# Mutating a nanobody against an ACT domain-containing protein

The target is an ACT domain-containing protein from Bacillota.

Target sequence: MFVNQIAVFLENSKGRLKECASVISNAGVDVVSMSIADTKDFGILRAITRDNAKAMKALKEAGFIVSSNDLIGALVEDRPGGLTEVLSTLDTAGIGIEYMYSFANIDAQNALILLKVDNEQLAIKVLKESGAKLVENKII

Starting nanobody, numbered sequentially along the chain: DVQLQESGGGLVQAGGSLRLSCAASGSISSLNLVGWWRQAPGKEREFVARITRTGSTDLADSVKGRFTISIDSAENTLALQMNRLKPEDTAVYYCFAFDGDAYWGQGTQVTVSS

This is the structural model for those sequences.
Amino acid sequence: MFVNQIAVFLENSKGRLKECASVISNAGVDVVSMSIADTKDFGILRAITRDNAKAMKALKEAGFIVSSNDLIGALVEDRPGGLTEVLSTLDTAGIGIEYMYSFANIDAQNALILLKVDNEQLAIKVLKESGAKLVENKII
Amino acid sequence: DVQLQESGGGLVQAGGSLRLSCAASGSISSLNLVGWWRQAPGKEREFVARITRTGSTDLADSVKGRFTISIDSAENTLALQMNRLKPEDTAVYYCFAFDGDAYWGQGTQVTVSS
């Protein structure tokens, strides 16, 4: 049902993203996907890695503020309307989406959508009832 | 989700002190980072102080020596002790938490009169 992501708090300074990526790479950890939410105050790097615990240890040792949290992982057909069906299901159930991101080409026919929502248990229920496939950490 | 609620703002004369508090809906000491940002009228929001779960603190240069950040585990609150206040400290002060996501309080007004 859930995919664990790491989240790195980046103070607003030049070169912090590159430094963060270098720490993960030097620890020998592959990054599967990443996204950055950037504001004038700070940034949050969100990443899925093949070994989040190792990445987090290396980042903490390098002085980064890092944590992890779980996101709903939904497989959608990689076609027009696939994402819209997921969004419509959540909207009909009155579930707010706090953020989402995706990466293409999980397999030949599907994209993985990662969702942070305001009601996770209801979201899982309604998505399953709609026929959506939900993933676990191990698939990534 | 983490809900944050500030208190303790108000009007104070220059040289005075205020203590801000922030209550969290869950255990504040379990959050990876908690802190204070502030926004003066017409300015960008700026960092003031933060404390990590392990107790590591950092403060903006403009407030070092005057402000102290702490967690009260018994009261489940984050505190900002502000001493020797200056008119330049006038701002809305926001409680902030980071734990996978960012969470903001509603803000509390601090006004320092000359």
């Amino acid at each position: 049902m859930f995919v664990n992501q790491i989240a790195v708090f980046l103070e607003n300074s030049k070169g912090r993203l590159k430094e963060c990526a270098s720490v993960i790479s030097n620890a020998g950890v592959d990054v599967v996907s990443m996204s950055i939410a950037d504001t004038k105050d700070f940034g949050i790097l969100r990443a899925i890695t093949r070994d989040n615990a190792k990445a987090m240890k290396a980042l903490k040792e390098a002085g980064f503020i890092v944590s992890s949290n779980d996101l709903i992982g939904a497989l959608v057909e990689d076609r027009p309307g696939g994402l819209t069906e997921v969004l419509s299901t959540l909207d009909t159930a009155g579930i707010g989406i706090e953020y989402m991101y995706s990466f293409a080409n999980i397999d030949a026919q599907n994209a993985l959508i990662l969702l942070k929502v305001d009601n996770e248990q209801l979201a899982i229920k309604v998505l399953k009832e709609s026929g959506a496939k939900l993933v676990e950490n191990k698939i990534i | 989700d983490v809900q944050l609620q500030e208190s303790g703002g108000g009007l104070v004369q220059a040289g005075g002190s205020l203590r801000l508090s922030c209550a969290a809906s869950g255990s504040i000491s379990s959050l990876n980072l908690v802190g204070w940002w502030r926004q003066a009228p017409g300015k960008e929001r700026e960092f003031v102080a933060r404390i990590t779960r392990t107790g590591s603190t950092d403060l903006a240069d403009s407030v070092k020596g005057r402000f102290t950040i702490s967690i009260d585990s018994a009261e489940n609150t984050l505190a900002l002790q502000m001493n020797r206040l200056k008119p330049e400290d006038t701002a809305v002060y926001y409680c902030f938490a980071f734990d996978g996501d960012a969470y903001w309080g509603q803000g509390t007004q601090v006004t320092v009169s000359s």

Every structure and binding outcome here comes from computation rather than measurement.

## 1. T52->I and D101->Y

The variant with T52->I and D101->Y looks like a better binder than the starting design in the prediction. In CDR3, the binder's D101 forms a salt bridge with target R46 and a hydrogen bond with Y99, but sits near the target's negative E98. Tyrosine instead lies against target R46, N69, Y99 and K116, while binder D1 gains a salt bridge to that lysine. In CDR2, isoleucine keeps threonine's contact with target I65.

Broader packing and less repulsion plausibly help, though the two mutations aren't tested separately. This variant becomes the parent, the design that further mutations build on.

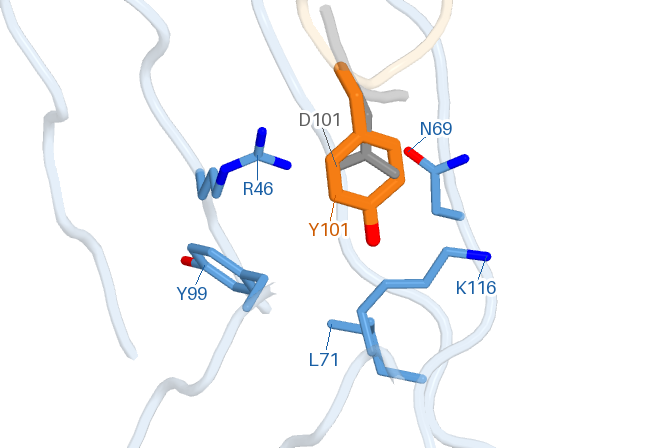
D101->Y, with the old side chain gray, the new one orange, and target R46, N69, L71, Y99 and K116 blue. In every panel, a dashed line is a polar contact in that particular model; only those that persist from model to model count as bonds in the text.

## 2. N32->D, R53->K, D58->K and A102->V

With N32->D, R53->K, D58->K and A102->V, recognition of the target is predicted to improve. Position 32 in CDR1 moves its hydrogen bond from the backbone of target V66 to S67. In CDR2, K58 removes a negative charge near target E11 while only grazing it, and position 53 makes no lasting contact either way.

In CDR3, valine meets target I44 where alanine meets F42, and binder D99 gains backbone hydrogen bonds to target S67 and N69. Charge relief and a snugger loop may both contribute. All four mutations carry forward.

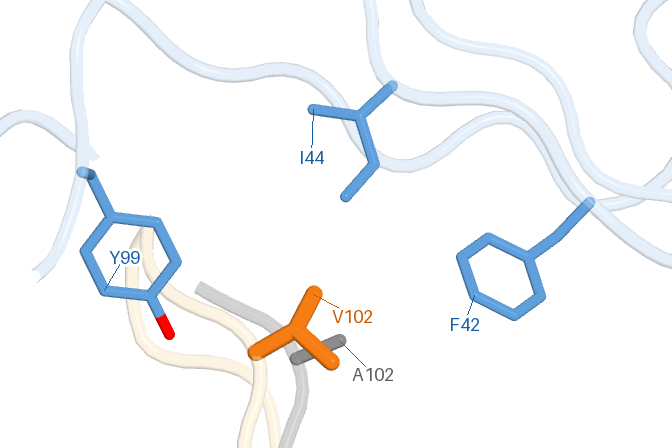
A102->V beside target F42, I44 and Y99.

## 3. R50->Y

With R50->Y, predicted affinity is maintained. This CDR2 arginine forms a salt bridge with target E11. Tyrosine hydrogen-bonds to the same glutamate and rests against it and target I65, while binder K58 also settles against E11. The added packing may offset the lost charge pairing. The parent keeps R50.

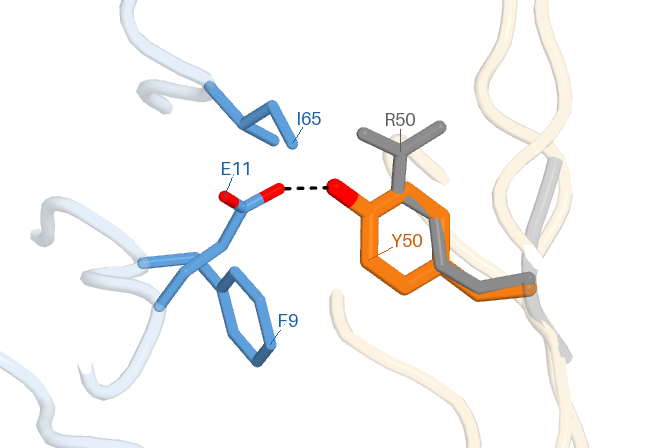
R50->Y near target F9, E11 and I65.

## 4. G100->K

Adding G100->K is expected to make binding weaker. Lysine keeps this CDR3 glycine's backbone hydrogen bond to target R46, adds one to S67, and touches S68 and N69. However, binder D99 loses its backbone bonds to target S67 and N69, and binder L33 leaves target I65. Fitting a side chain here seems to shift the loop at its neighbors' expense, so glycine stays.

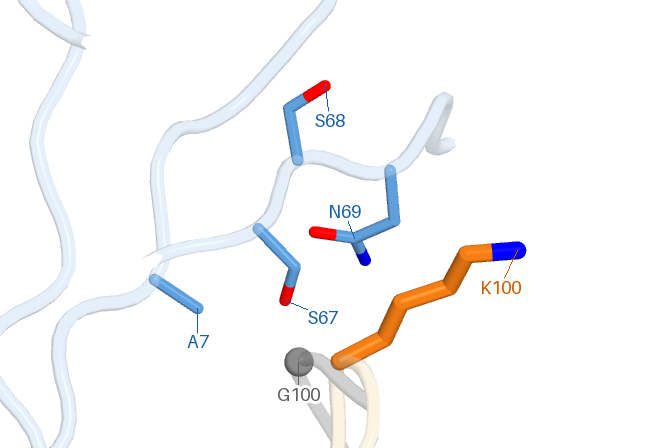
G100->K with target A7, S67, S68 and N69.

## 5. D99->N

The D99->N variant is modelled as neither a better nor a worse binder than the parent. Both residues make backbone hydrogen bonds to target S67 and N69, which suggests that the charge at this CDR3 position matters little. The parent is unchanged.

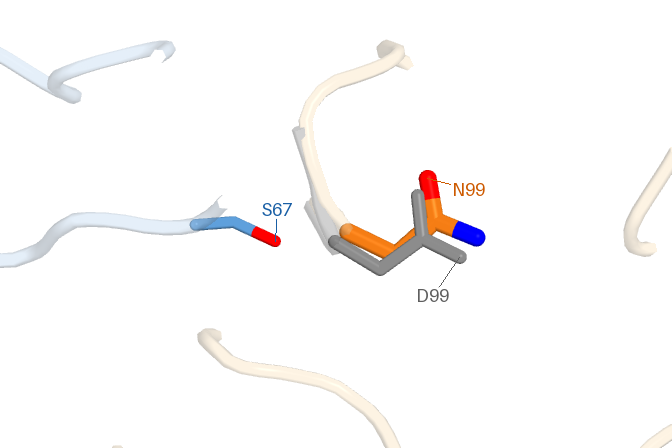
D99->N next to target S67.

## 6. Y101->W

If Y101->W is made, predicted recognition improves. Tryptophan keeps tyrosine's contacts with target N69, Y99 and K116 and also reaches R46 and L71. Elsewhere, binder D32 now nestles against target S67.

The larger ring probably covers more of this patch, where the long arginine and lysine side chains offer packing surface as well as charge. As the only mutation, W101 earns the credit, and it joins the parent.

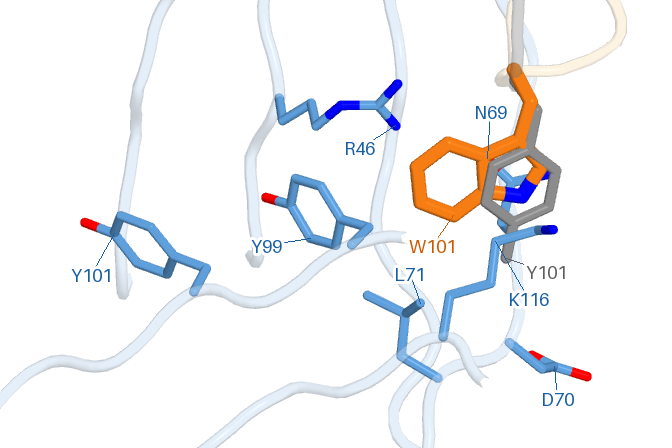
Binder Y101->W among target residues including R46, N69, L71, Y99 and K116.

## 7. D32->Y, L33->W, D99->H and G100->L

With D32->Y, L33->W, D99->H and G100->L, computed affinity worsens sharply. In the parent, the two CDR1 residues contact target S67, F9 and I65, while the CDR3 pair supplies backbone hydrogen bonds. The variant can't be placed reliably on the target, so its contacts are unknown. Enlarging all four residues may crowd the interface, and none is kept.

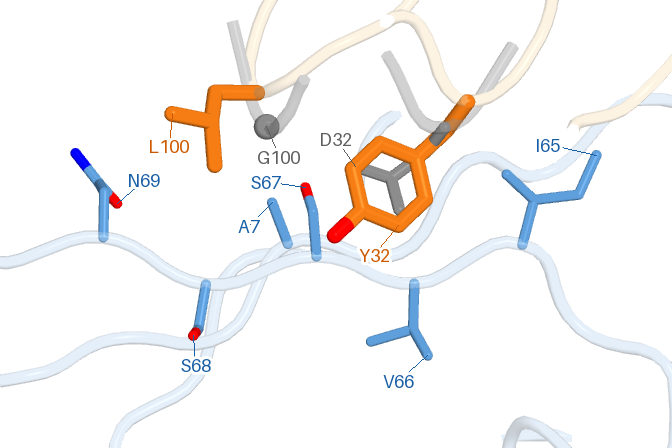
G100->L and D32->Y with target A7 and I65 through N69.

## 8. D32->F

Adding D32->F should weaken binding, according to the prediction. Phenylalanine lies against target V66 and S67 but can't reproduce aspartate's hydrogen bond to the serine. Binder L33 also loses target I65, and framework R45 loses its salt bridge with target D41.

New contacts from binder W37 to target F42 and binder W101 to target N69 apparently don't cover these losses. The parent retains D32.

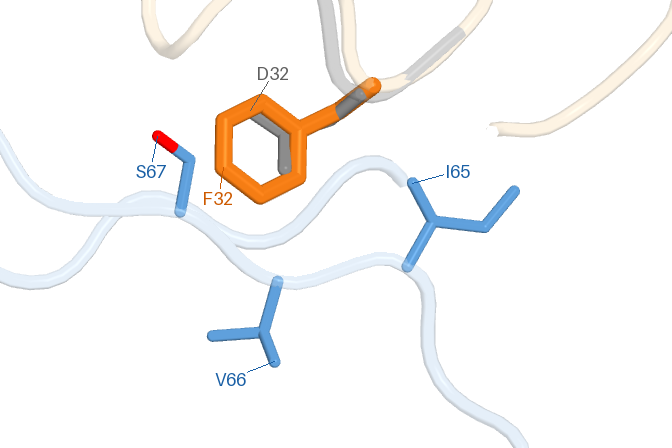
D32->F alongside target I65, V66 and S67.

## 9. L33->Y, F98->Y, D99->T and G100->N

The variant with L33->Y, F98->Y, D99->T and G100->N is predicted to be a far worse binder than the parent. In CDR3, F98 touches target A7, F9, I44, I65 and S67, whereas tyrosine keeps only F9 and I44. Binder T99 loses the backbone bonds to target S67 and N69.

There are gains, with binder Y33 reaching target E11 and binder N100 bonding to target S67, but a poorly seated CDR3 likely outweighs them. No single mutation can be blamed, and the parent stands.

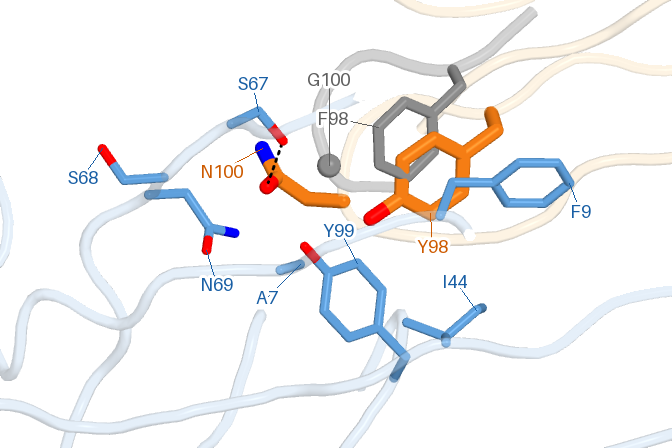
F98->Y and G100->N with target A7, F9, I44, S67 and N69.

## 10. F98->N and G100->T

Should F98->N and G100->T be made, recognition is expected to deteriorate greatly. No dependable binding arrangement emerges. Asparagine removes the ring that covers the hydrophobic patch around target F9 and I44, while branched threonine may restrict the backbone that bonds to target R46. Either could hurt, and both are dropped.

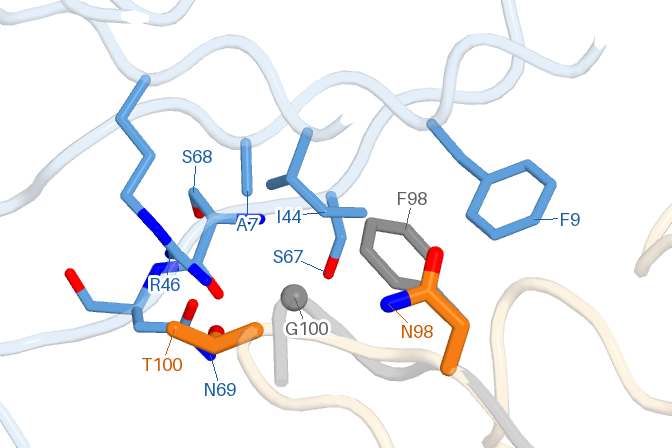
F98->N and G100->T laid onto the parent's pose, near target F9, I44, R46 and S67.

## 11. F98->L, D99->T, G100->A and V102->I

With F98->L, D99->T, G100->A and V102->I, predicted affinity falls steeply. In the parent, these CDR3 residues provide backbone bonds and cover target F9, F42 and I44. The variant's placement is too uncertain to show what replaces those contacts. Positions 98 and 102 remain hydrophobic, so preserving that character alone appears insufficient. The parent stays as it is.

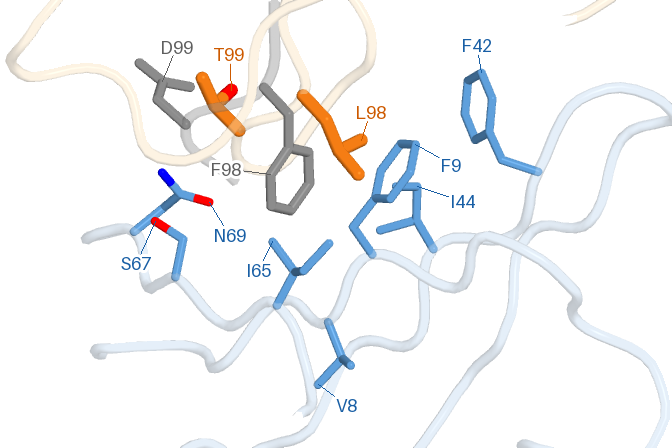
F98->L and D99->T superimposed on the parent's pose, with target F9, I44, I65, S67 and N69.

## 12. W101->D and V102->S

Adding W101->D and V102->S is predicted to make binding much weaker. Aspartate forms salt bridges with target R46 and K116 and hydrogen bonds with N69 and Y99, but gives up most of tryptophan's packing and sits near target E98. Serine only brushes target I44 and R46, where valine rests on F42 and I44.

Polar groups must shed water to pair up, so the new bonds may not repay the lost nonpolar contact. Neither mutation is kept.

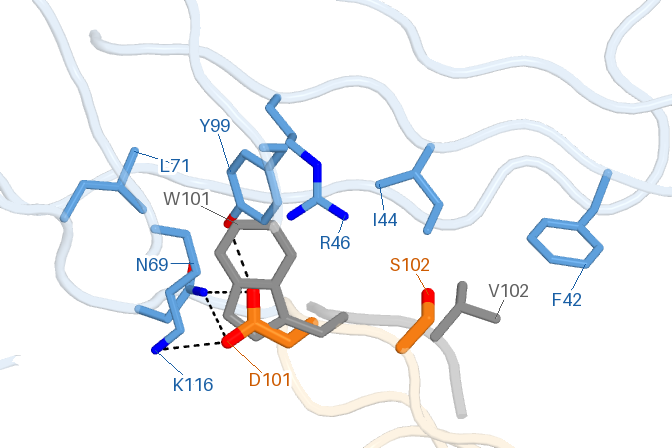
W101->D and V102->S with target F42, I44, R46, Y99 and K116.

## 13. D32->K, R50->G, F98->Y and D99->E

The variant with D32->K, R50->G, F98->Y and D99->E looks like a much worse binder in the prediction. It has no trustworthy pose, so contacts can't explain the result. On chemical grounds, glycine can't replace R50's salt bridge to target E11, and tyrosine at 98 brings a hydroxyl to a largely nonpolar patch. The parent is retained.

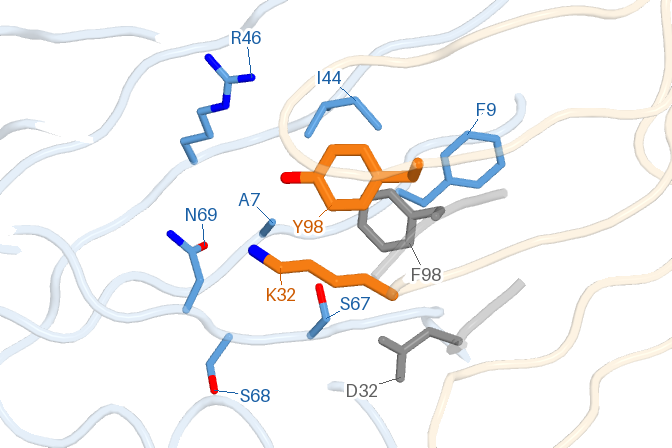
F98->Y and D32->K with target A7, F9, I44 and S67.

## 14. D32->F and F98->L

If D32->F and F98->L are made, modelled recognition deteriorates severely, and the binder's position becomes uncertain. D32->F is already unfavorable alone on this parent. The larger drop suggests that leucine adds a cost, perhaps because it can't span the patch around target F9, I44 and I65 as phenylalanine does. Neither carries forward.

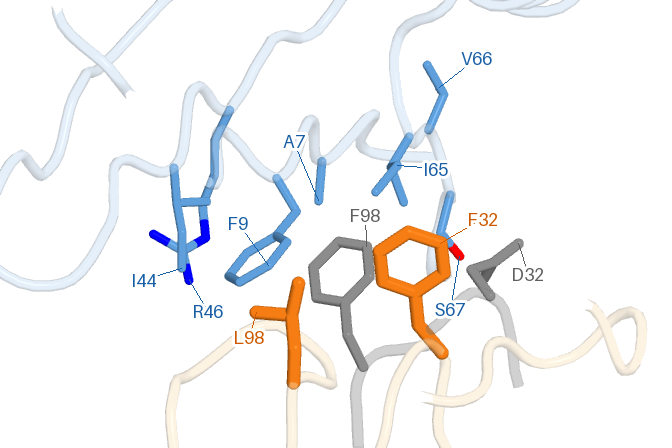
F98->L and D32->F with target F9, I44, I65, V66 and S67.

## 15. F98->L and W101->D

With F98->L and W101->D, computed affinity worsens. Leucine retains only target S67 from phenylalanine's contacts. Aspartate bonds to target R46, N69 and Y99, but binder D99 loses its backbone bonds and binder V102 leaves target F42. Losing aromatic packing is a likely cause, though the contacts don't explain why the drop is milder than in the earlier F98->L combinations. The parent keeps both rings.

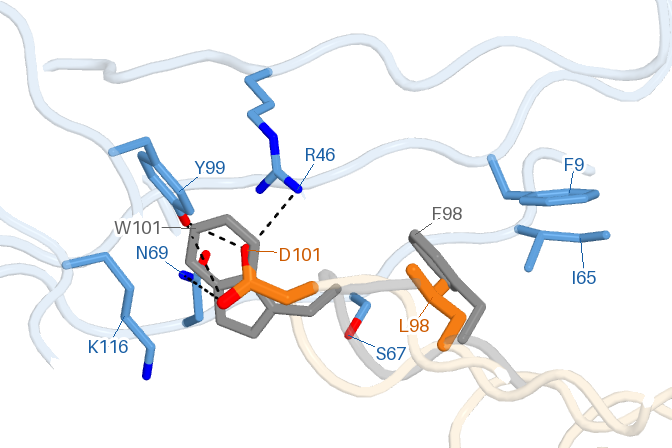
W101->D and F98->L with target F9, R46, S67, N69 and Y99.

## 16. S29->L and W101->D

Adding S29->L and W101->D is expected to weaken binding. Position 29 in CDR1 has no consistent target contact before or after. Aspartate trades tryptophan's packing for salt bridges with target R46 and K116 and hydrogen bonds with N69 and Y99. Binder E44 loses its salt bridge to target K40, and binder D99 its bond to target N69. W101->D is the likelier cause, although it isn't isolated. Both are dropped.

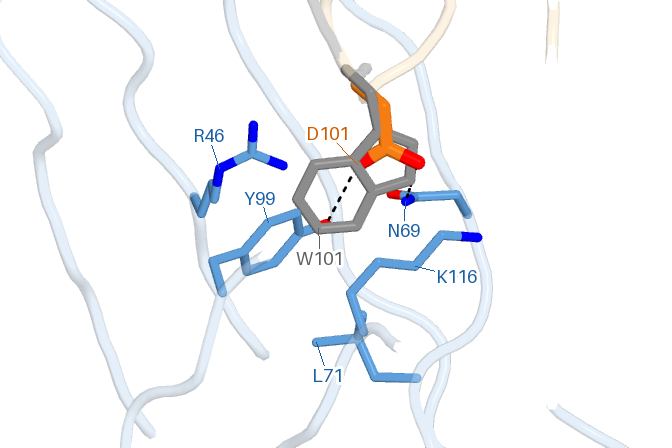
W101->D among target R46, N69, L71, Y99 and K116.

## 17. D32->E and L33->Y

The variant with D32->E and L33->Y is predicted to bind about as well as the parent. Glutamate touches target V66 instead of bonding to S67, while tyrosine keeps leucine's contacts with target F9 and I65 and adds E11. Binder D99 loses its backbone bonds but makes another hydrogen bond to target S67, and binder G100 gains a backbone bond to target N69. These exchanges seem to cancel, and the parent stays.

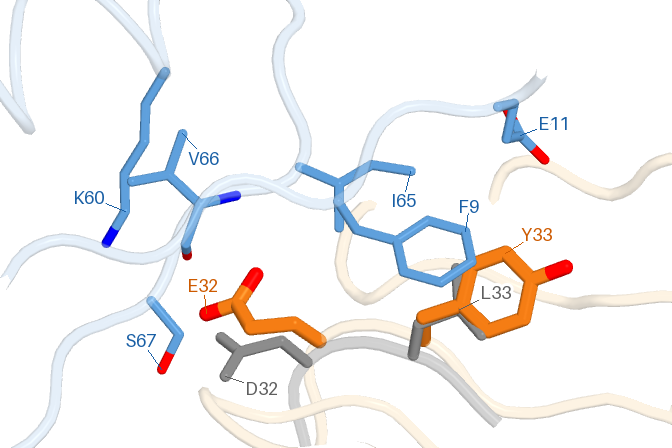
L33->Y and D32->E near target F9, E11, I65, V66 and S67.

## What the predictions favor

The best design overall is variant 6, predicted to bind far better than the start and with a confidently modelled interface. It carries N32->D, T52->I, R53->K, D58->K, D101->W and A102->V.

Final sequence: DVQLQESGGGLVQAGGSLRLSCAASGSISSLDLVGWWRQAPGKEREFVARIIKTGSTKLADSVKGRFTISIDSAENTLALQMNRLKPEDTAVYYCFAFDGWVYWGQGTQVTVSS

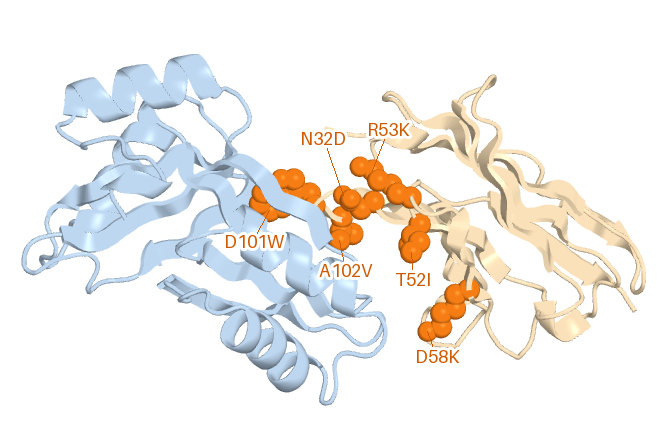
The final complex, with the target pale blue, the binder pale orange, and side chains that differ from the start as orange spheres.

The predictions favor a CDR3 that spreads hydrophobic side chains over the target's strands. That means phenylalanine at 98 on target A7, F9, I44 and I65, and tryptophan at 101 across target R46, N69, L71, Y99 and K116. Binder F96, V102 and W104 cover target F42, while binder L33, W37 and I52 extend the packing around target F9 and I65.

They also favor glycine at 100, a loop that hydrogen-bonds to target S67 and N69, and an acidic residue over an aromatic one at 32. Binder E44, R45 and R50 pair with target K40, D41 and E11, respectively, though the first two are untested and tyrosine serves about as well at 50.

The changes to avoid are lysine at 100, phenylalanine at 32, and trading W101's packing for aspartate's salt bridges. Every variant that replaces F98 or G100 also fares worse, although most of that evidence comes from combined mutations.